# Mutating a minibinder against ribosomal protein uL10

The target was the large ribosomal subunit protein uL10 from candidate phyla bacteria.

Target sequence: MAKTRQQKEQDLQELVDRLKDAKSVVLADYRGTTVKEIDSFRRALGNEAVTSKVYKISLIKKAFEANGIDASSLDYKTPVILSVSQDDEVAPARIAKNISKDVKTISILSGVLDGQFASREQVLALADLPSKDELRAKVVGTINAPVSGFVNVLAGNLRGLINVLQAASQK

Starting binder: NALGFWLIYIRGKMAIRLIEEIEEEARKRGETEDLKRKYEELKEQVVKVTIEEFEKLRRKLLNQ

Co-folded model of the target and the binder:
Amino acid sequence: MAKTRQQKEQDLQELVDRLKDAKSVVLADYRGTTVKEIDSFRRALGNEAVTSKVYKISLIKKAFEANGIDASSLDYKTPVILSVSQDDEVAPARIAKNISKDVKTISILSGVLDGQFASREQVLALADLPSKDELRAKVVGTINAPVSGFVNVLAGNLRGLINVLQAASQK
Amino acid sequence: NALGFWLIYIRGKMAIRLIEEIEEEARKRGETEDLKRKYEELKEQVVKVTIEEFEKLRRKLLNQ
Repeated sequence: MAKTRQQKEQDLQELVDRLKDAKSVVLADYRGTTVKEIDSFRRALGNEAVTSKVYKISLIKKAFEANGIDASSLDYKTPVILSVSQDDEVAPARIAKNISKDVKTISILSGVLDGQFASREQVLALADLPSKDELRAKVVGTINAPVSGFVNVLAGNLRGLINVLQAASQK
Repeated sequence: NALGFWLIYIRGKMAIRLIEEIEEEARKRGETEDLKRKYEELKEQVVKVTIEEFEKLRRKLLNQ
């Protein structure tokens, strides 16, 4: 059954609402991906409370604009799978990047972080940060210990990522 | 290197937000009074490290 105008308007409002409180969003191309591979991707996302759904790019553009998110770079010609987390900045990016290593038909296009558009390069860099659960464990452990341990781990992670990014930008 | 500065900022912001979330959870359990200073100290150190990493990256870029 083809979607009516009313159904398209409801789909738009639902997406607008999902993006309103989203901490992070990843947009990915999934064409050529098998049903088994898509199911595995959705399960990996679901294990971290990340929801995923396919939308036409025209609907995504409207929803971005309604939420004040820059949509000017959304020039994709096909439907896009959108992975949304309400509570983790990294999980959609990490899972998409990890899956894309084995499933070449899944390719990160761009994302949204805290209501701001993020390029493919930014999403890929974000994917390399430690998960929220890993950071939470460190913070809890540091509360009853010297603060320097936590700060050293945080600084080490940043320097490692920055060094990799600098090497890539130089060639 | 705009990407590098962005990453430093995002990491610092995430760390601050997480410390605040953990503190709020502890406050709901009534467990924060002896540790309130510790939570603030952690946030102050995150800010300090973030600034230090910004300066290190800026210095590297200017020396190229």

The 64-residue binder began with two helices laid against a mostly helical surface. Its first helix ran past target Leu113, Leu129 and Leu135 and formed salt bridges with Glu89, Asp114, Lys132 and Arg136. Its second followed the target from Ile143 to Gln166.

All structures and outcomes here are model predictions, and none was tested experimentally. Each trial was compared with the parent sequence, the best design up to that point.

## Trial 1: L7R+A15S

Binder Leu7 lay against target Ala125, Leu129 and Leu161, while Ala15 grazed Leu154. The pair was predicted to diminish affinity, and no reliable pose emerged. Charge in that hydrophobic patch may have been costly, though the serine could have contributed.

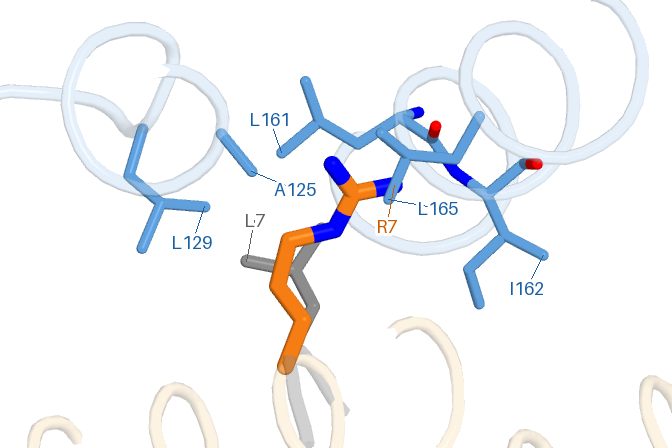
L7R on the parent's pose near target Ala125, Leu129 and Leu161, with the old side chain gray, the new orange and target residues blue. Here and below, any dashes link polar atoms that lie close in one sampled model; only those that persist from model to model count as bonds in the text.

## Trial 2: L42F

Binder Leu42 touched target Val147. The computed effect on binding was unfavorable. The variant could not be placed confidently, leaving the cause unclear.

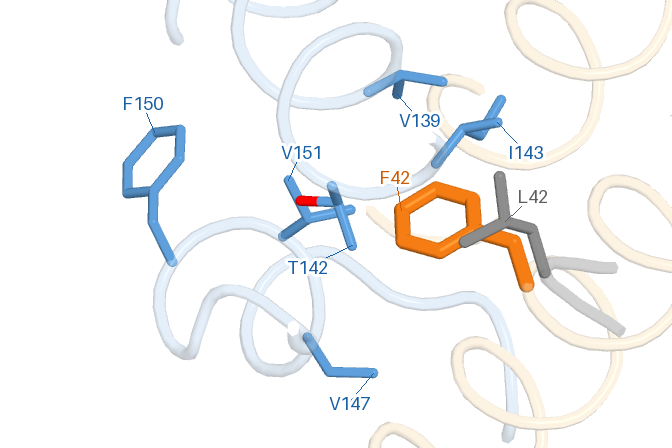
L42F among target Val139, Ile143, Val147 and Phe150.

## Trial 3: L57M

Binder Leu57 rested on target Gln166. I'd call L57M neutral for predicted binding, and it was not kept. Methionine also reached target Ile162, without evident benefit.

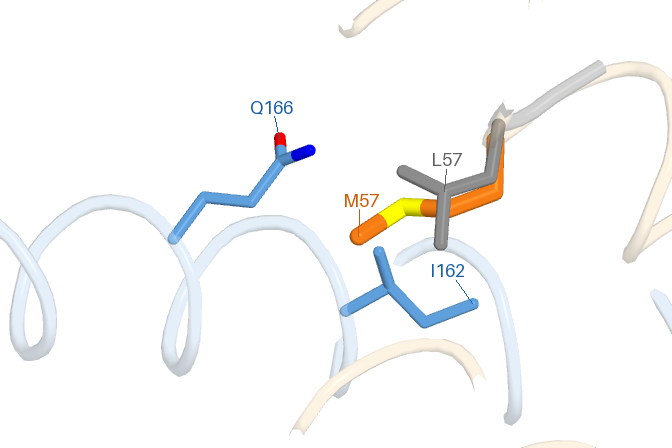
L57M beside target Ile162 and Gln166.

## Trial 4: L3F+L57F

Binder Leu3 contacted target Glu121, Gln122 and Leu165, and Leu57 met Gln166. Two phenylalanines brought a predicted impairment of binding, with no dependable pose. Either ring may have been too bulky.

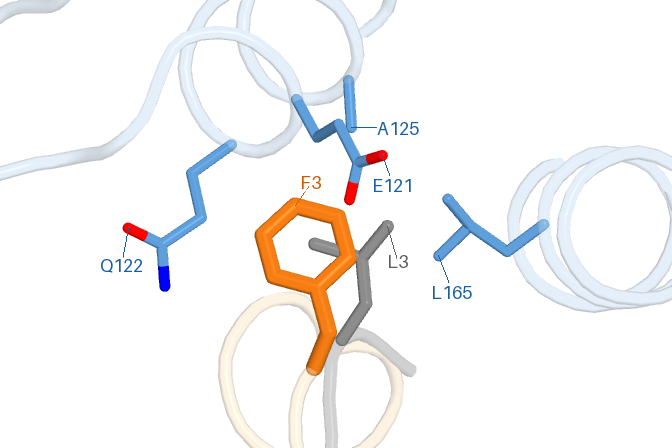
L3F near target Glu121, Gln122 and Leu165.

## Trial 5: L18W+L42F

Binder Leu18 sat against target Lys132, Leu135 and Arg136, and Leu42 against Val147. The variant's modelled binding was far stronger, and it became the parent sequence.

Trp18 hydrogen-bonded to target Glu89 and packed against Val90, Ser131, Lys132 and Leu135. An indole suits such a mixed site, offering both a broad face and an NH donor. Phe42 nestled among target Val139, Thr142, Ile143, Val147 and Phe150. Since L42F alone had fared worse, Trp18 perhaps anchored a pose that accommodated the phenylalanine, but L18W was never tried alone.

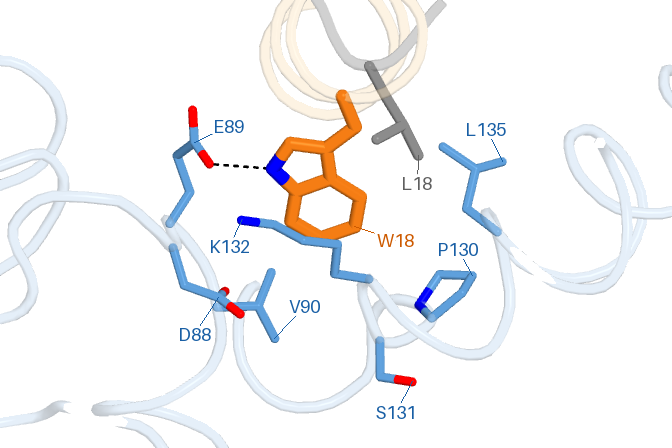
L18W among target Glu89, Val90, Ser131, Lys132 and Leu135.

## Trial 6: K38I

Binder Lys38 lay along target Ile143 and Val147 and hydrogen-bonded to the Ala145 backbone. K38I seemed to lower predicted affinity. Isoleucine only brushed Val147, and binder Tyr39 and Phe42 lost target Ile143. Lysine's reach and hydrogen bond probably held this region together.

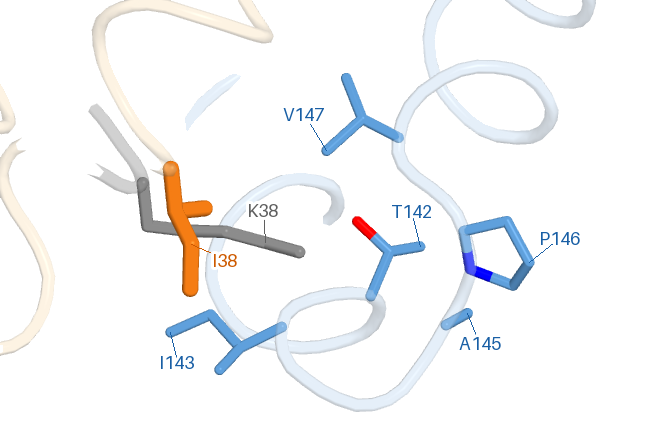
K38I near target Ile143, Ala145 and Val147.

## Trial 7: A15S+E53R

Binder Ala15 skimmed target Leu135, while Glu53 touched Leu158 and paired with Arg159. The predicted effect on binding was strongly unfavorable, without a credible pose. Repulsion from Arg159 is plausible, although A15S was again present.

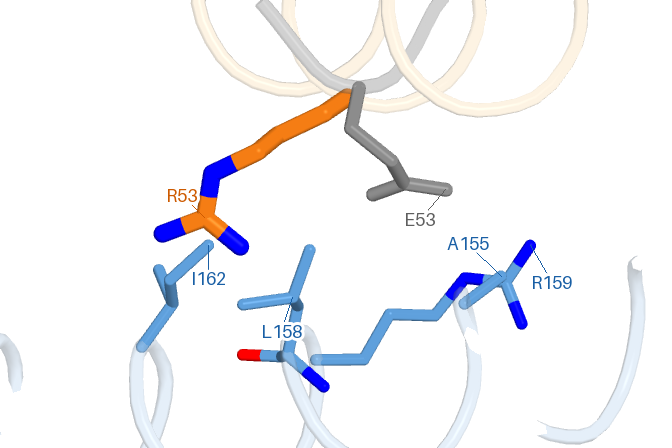
E53R on the parent's pose, near target Leu158 and Arg159.

## Trial 8: Y39R+E53D

Binder Tyr39 leaned on target Ile143, and Glu53 formed its salt bridge with Arg159. I'd call this pair a heavy loser for predicted binding, and its placement was uncertain. Aspartate keeps the charge but shortens the reach, while arginine is a poor partner for isoleucine. Either could have been responsible.

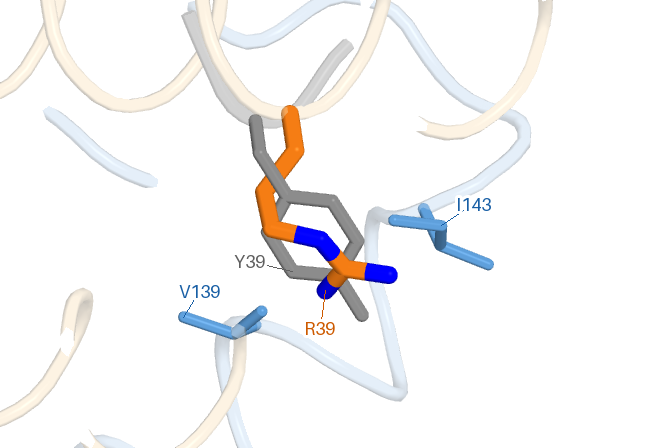
Y39R on the parent's pose, near target Val139 and Ile143.

## Trial 9: I22Q

Binder Ile22 packed against target Arg136 and Val139. I22Q severely impaired predicted binding and left no trustworthy pose. A polar amide probably could not replace the hydrocarbon against Val139 and the stem of Arg136.

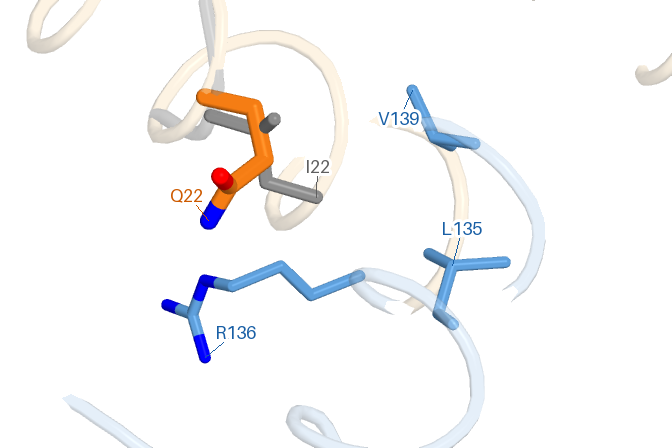
I22Q on the parent's pose, near target Leu135, Arg136 and Val139.

## Trial 10: E41L+K60H

Binder Glu41 hardly touched target Val147, whereas Lys60 hydrogen-bonded to Asn163 and Gln166. The variant's computed binding was weaker than the parent sequence's. Leu41 reached target Val139 and Val147, but His60 had no lasting partner and the binder shifted. The lost hydrogen bonds or the shift may have outweighed the new packing.

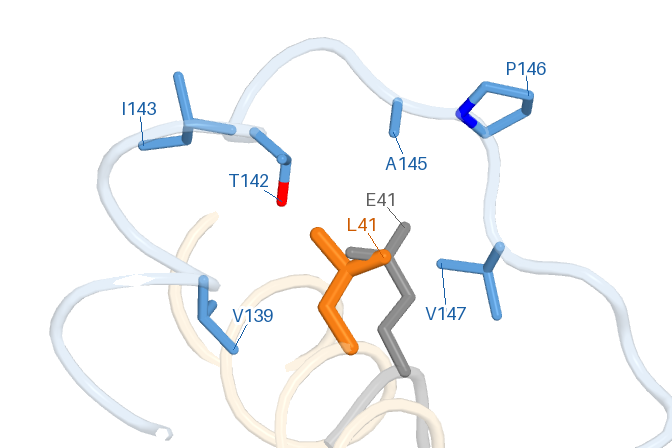
E41L near target Val139 and Val147, with the old binder laid onto the new pose.

## Trial 11: R11Y+F42L

Binder Arg11 lay across target Leu129, Pro130 and Leu158, and Phe42 occupied its hydrophobic pocket. The pair appeared to reduce modelled affinity. Tyr11 kept arginine's partners and added target Leu154, while Leu42 retained only Val147 and Phe150. The emptier pocket is a likely cause, though neither mutation was isolated here.

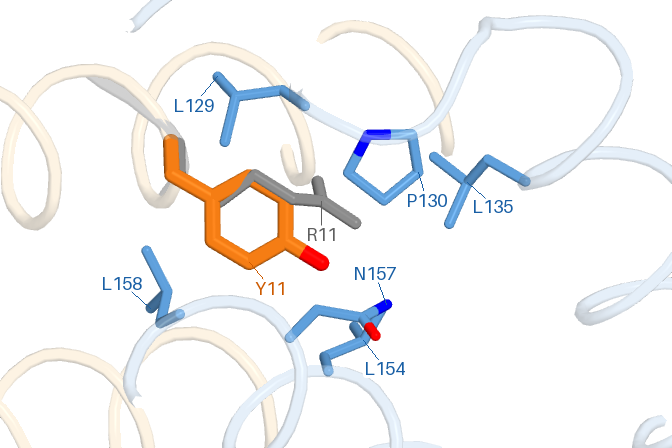
R11Y near target Leu129, Pro130, Leu154 and Leu158.

## Trial 12: F42R

Binder Phe42 contacted target Val139, Thr142, Ile143, Val147 and Phe150. The computed effect of F42R on binding was very unfavorable, and no convincing pose remained. These mostly nonpolar neighbors presumably could not compensate a buried charge.

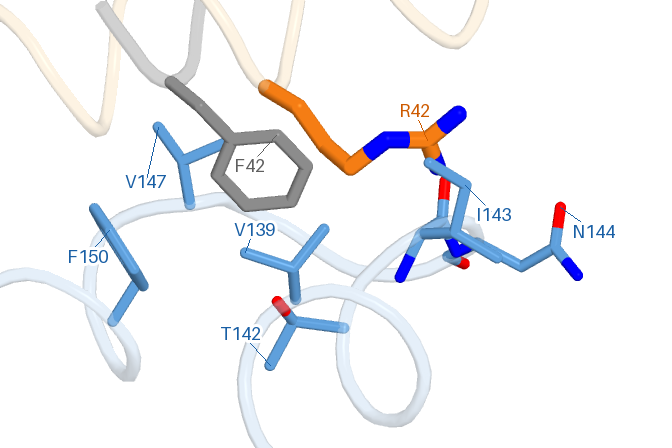
F42R on the parent's pose, among target Val139, Ile143, Val147 and Phe150.

## Trial 13: M14I

Binder Met14 touched target Glu89, Val90 and Leu129. I'd call M14I a winner for predicted binding, and it joined the parent sequence. Isoleucine kept only Glu89, but binder Arg17, Glu21 and Ile22 gained packing against target Glu89, Lys132 and Leu135, respectively. The shorter side chain may have let the helix settle closer.

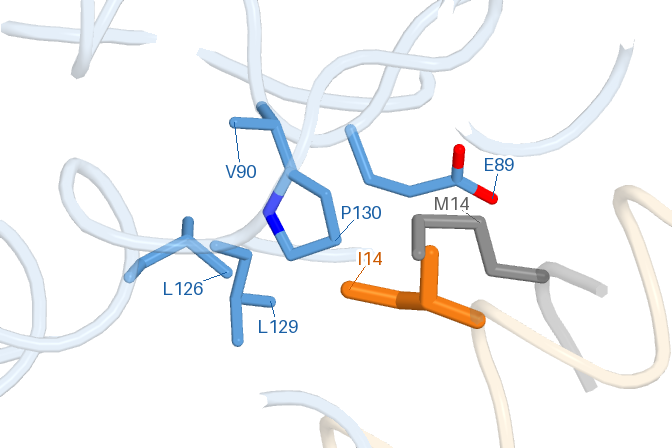
M14I near target Glu89, Val90 and Leu129.

## Trial 14: E21Y+F42W

Binder Glu21 formed a salt bridge with target Lys132, and Phe42 sat against Val139, Thr142, Ile143 and Phe150. A large impairment of predicted binding followed, with the pose unresolved. Tyrosine removed the charge pairing and tryptophan may have overfilled the pocket, but their effects could not be separated.

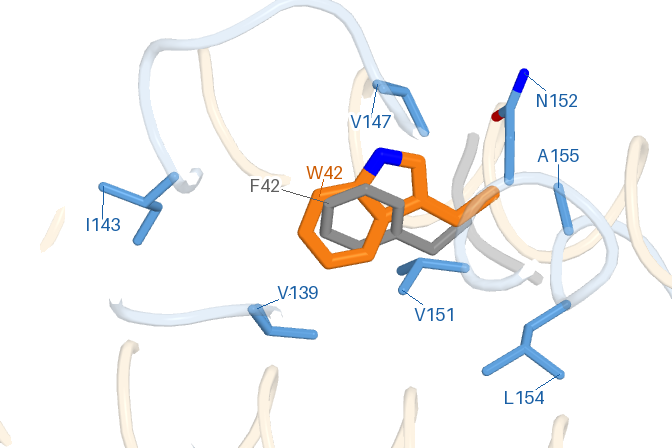
F42W near target Val139, Ile143, Val147 and Val151.

## Trial 15: E25Y+E52L

Binder Glu25 paired with target Arg136, while Glu52 had no regular partner. This variant was predicted to bind more weakly than the parent sequence. Neither new residue engaged the target steadily, and binder Glu21 and Ile22 lost some packing. The missing salt bridge is the simplest explanation.

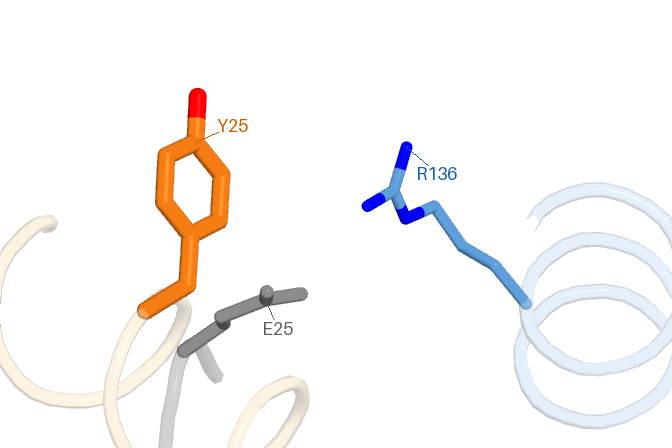
E25Y beside target Arg136.

## Trial 16: I10M+I51N

Binder Ile10 touched target Leu113, and Ile51 made no persistent contact. The pair seemed to leave predicted affinity intact and was not kept. Met10 still met Leu113, and Asn51 stayed unengaged. The salt bridge from binder Glu53 to target Arg159 disappeared without obvious cost.

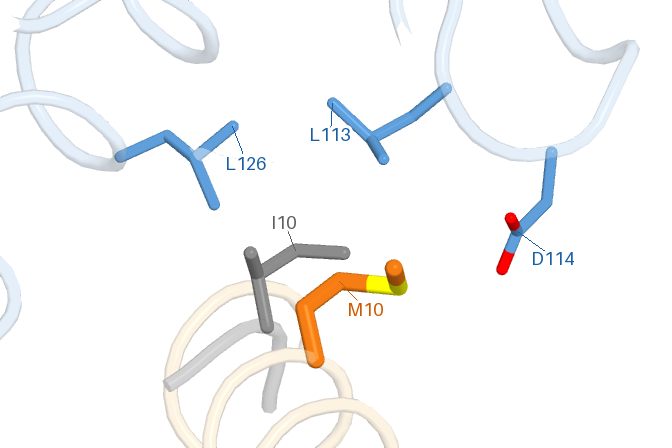
I10M near target Leu113, Asp114 and Leu126.

## Trial 17: I10M+V47K

Binder Ile10 again started against target Leu113, and Val47 lacked a steady partner. The computed effect on binding was neutral, so the parent sequence stood. Met10 preserved the contact and Lys47 added none, suggesting tolerance at both positions.

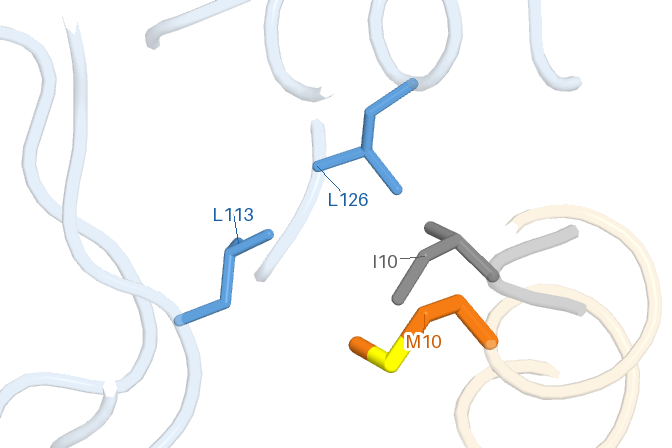
I10M near target Leu113 and Leu126.

## Trial 18: I10Q+F54M

Binder Ile10 rested on target Leu113, while Phe54 had no consistent target contact. I'd count this pair a gain for predicted binding, and both mutations were kept. Gln10 still touched Leu113, Met54 remained unengaged, and binder Lys60 gained packing against target Gln166. These contacts do not explain the improvement or show which mutation mattered.

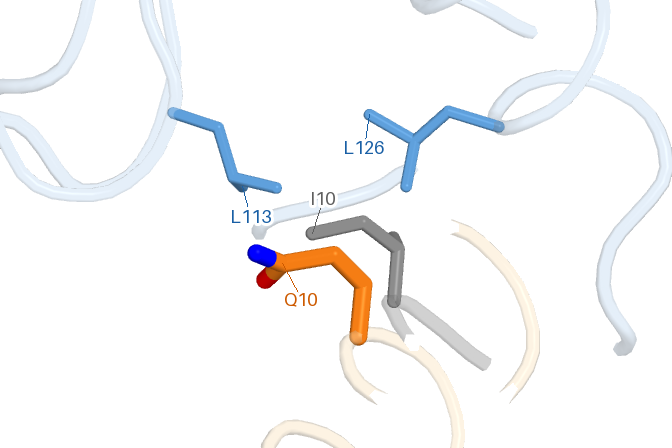
I10Q near target Leu113 and Leu126.

## What this target wants from a binder

The best design carried I10Q+M14I+L18W+L42F+F54M. It was predicted to bind far better than the start, with a confidently modelled interface.

Final binder: NALGFWLIYQRGKIAIRWIEEIEEEARKRGETEDLKRKYEEFKEQVVKVTIEEMEKLRRKLLNQ

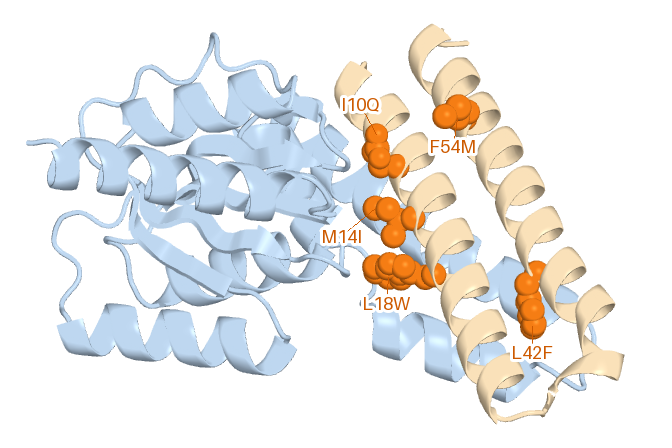
The final complex, with the target pale blue, the binder pale orange and side chains that differ from the start as orange spheres.

The predictions favor two aromatic anchors together: binder Trp18 between target Glu89 and Leu135, and Phe42 in the pocket around Val139, Ile143 and Phe150. They also favor compact hydrophobic residues at binder positions 14 and 22, and probably 7. Position 10 accepted isoleucine, methionine or glutamine.

Around that packing, the predictions favor long, charged side chains, most directly binder Lys38 reaching the target Ala145 backbone. Paired mutations gave more tentative support for binder Glu21, Glu25 and Glu53 facing target Lys132, Arg136 and Arg159, and for Lys60 beside Asn163 and Gln166.

They argue against glutamine at binder position 22, arginine at 42, and trading polar contacts for hydrophobic bulk. Phe42 should also not be assumed to help by itself, since it was favored only alongside Trp18.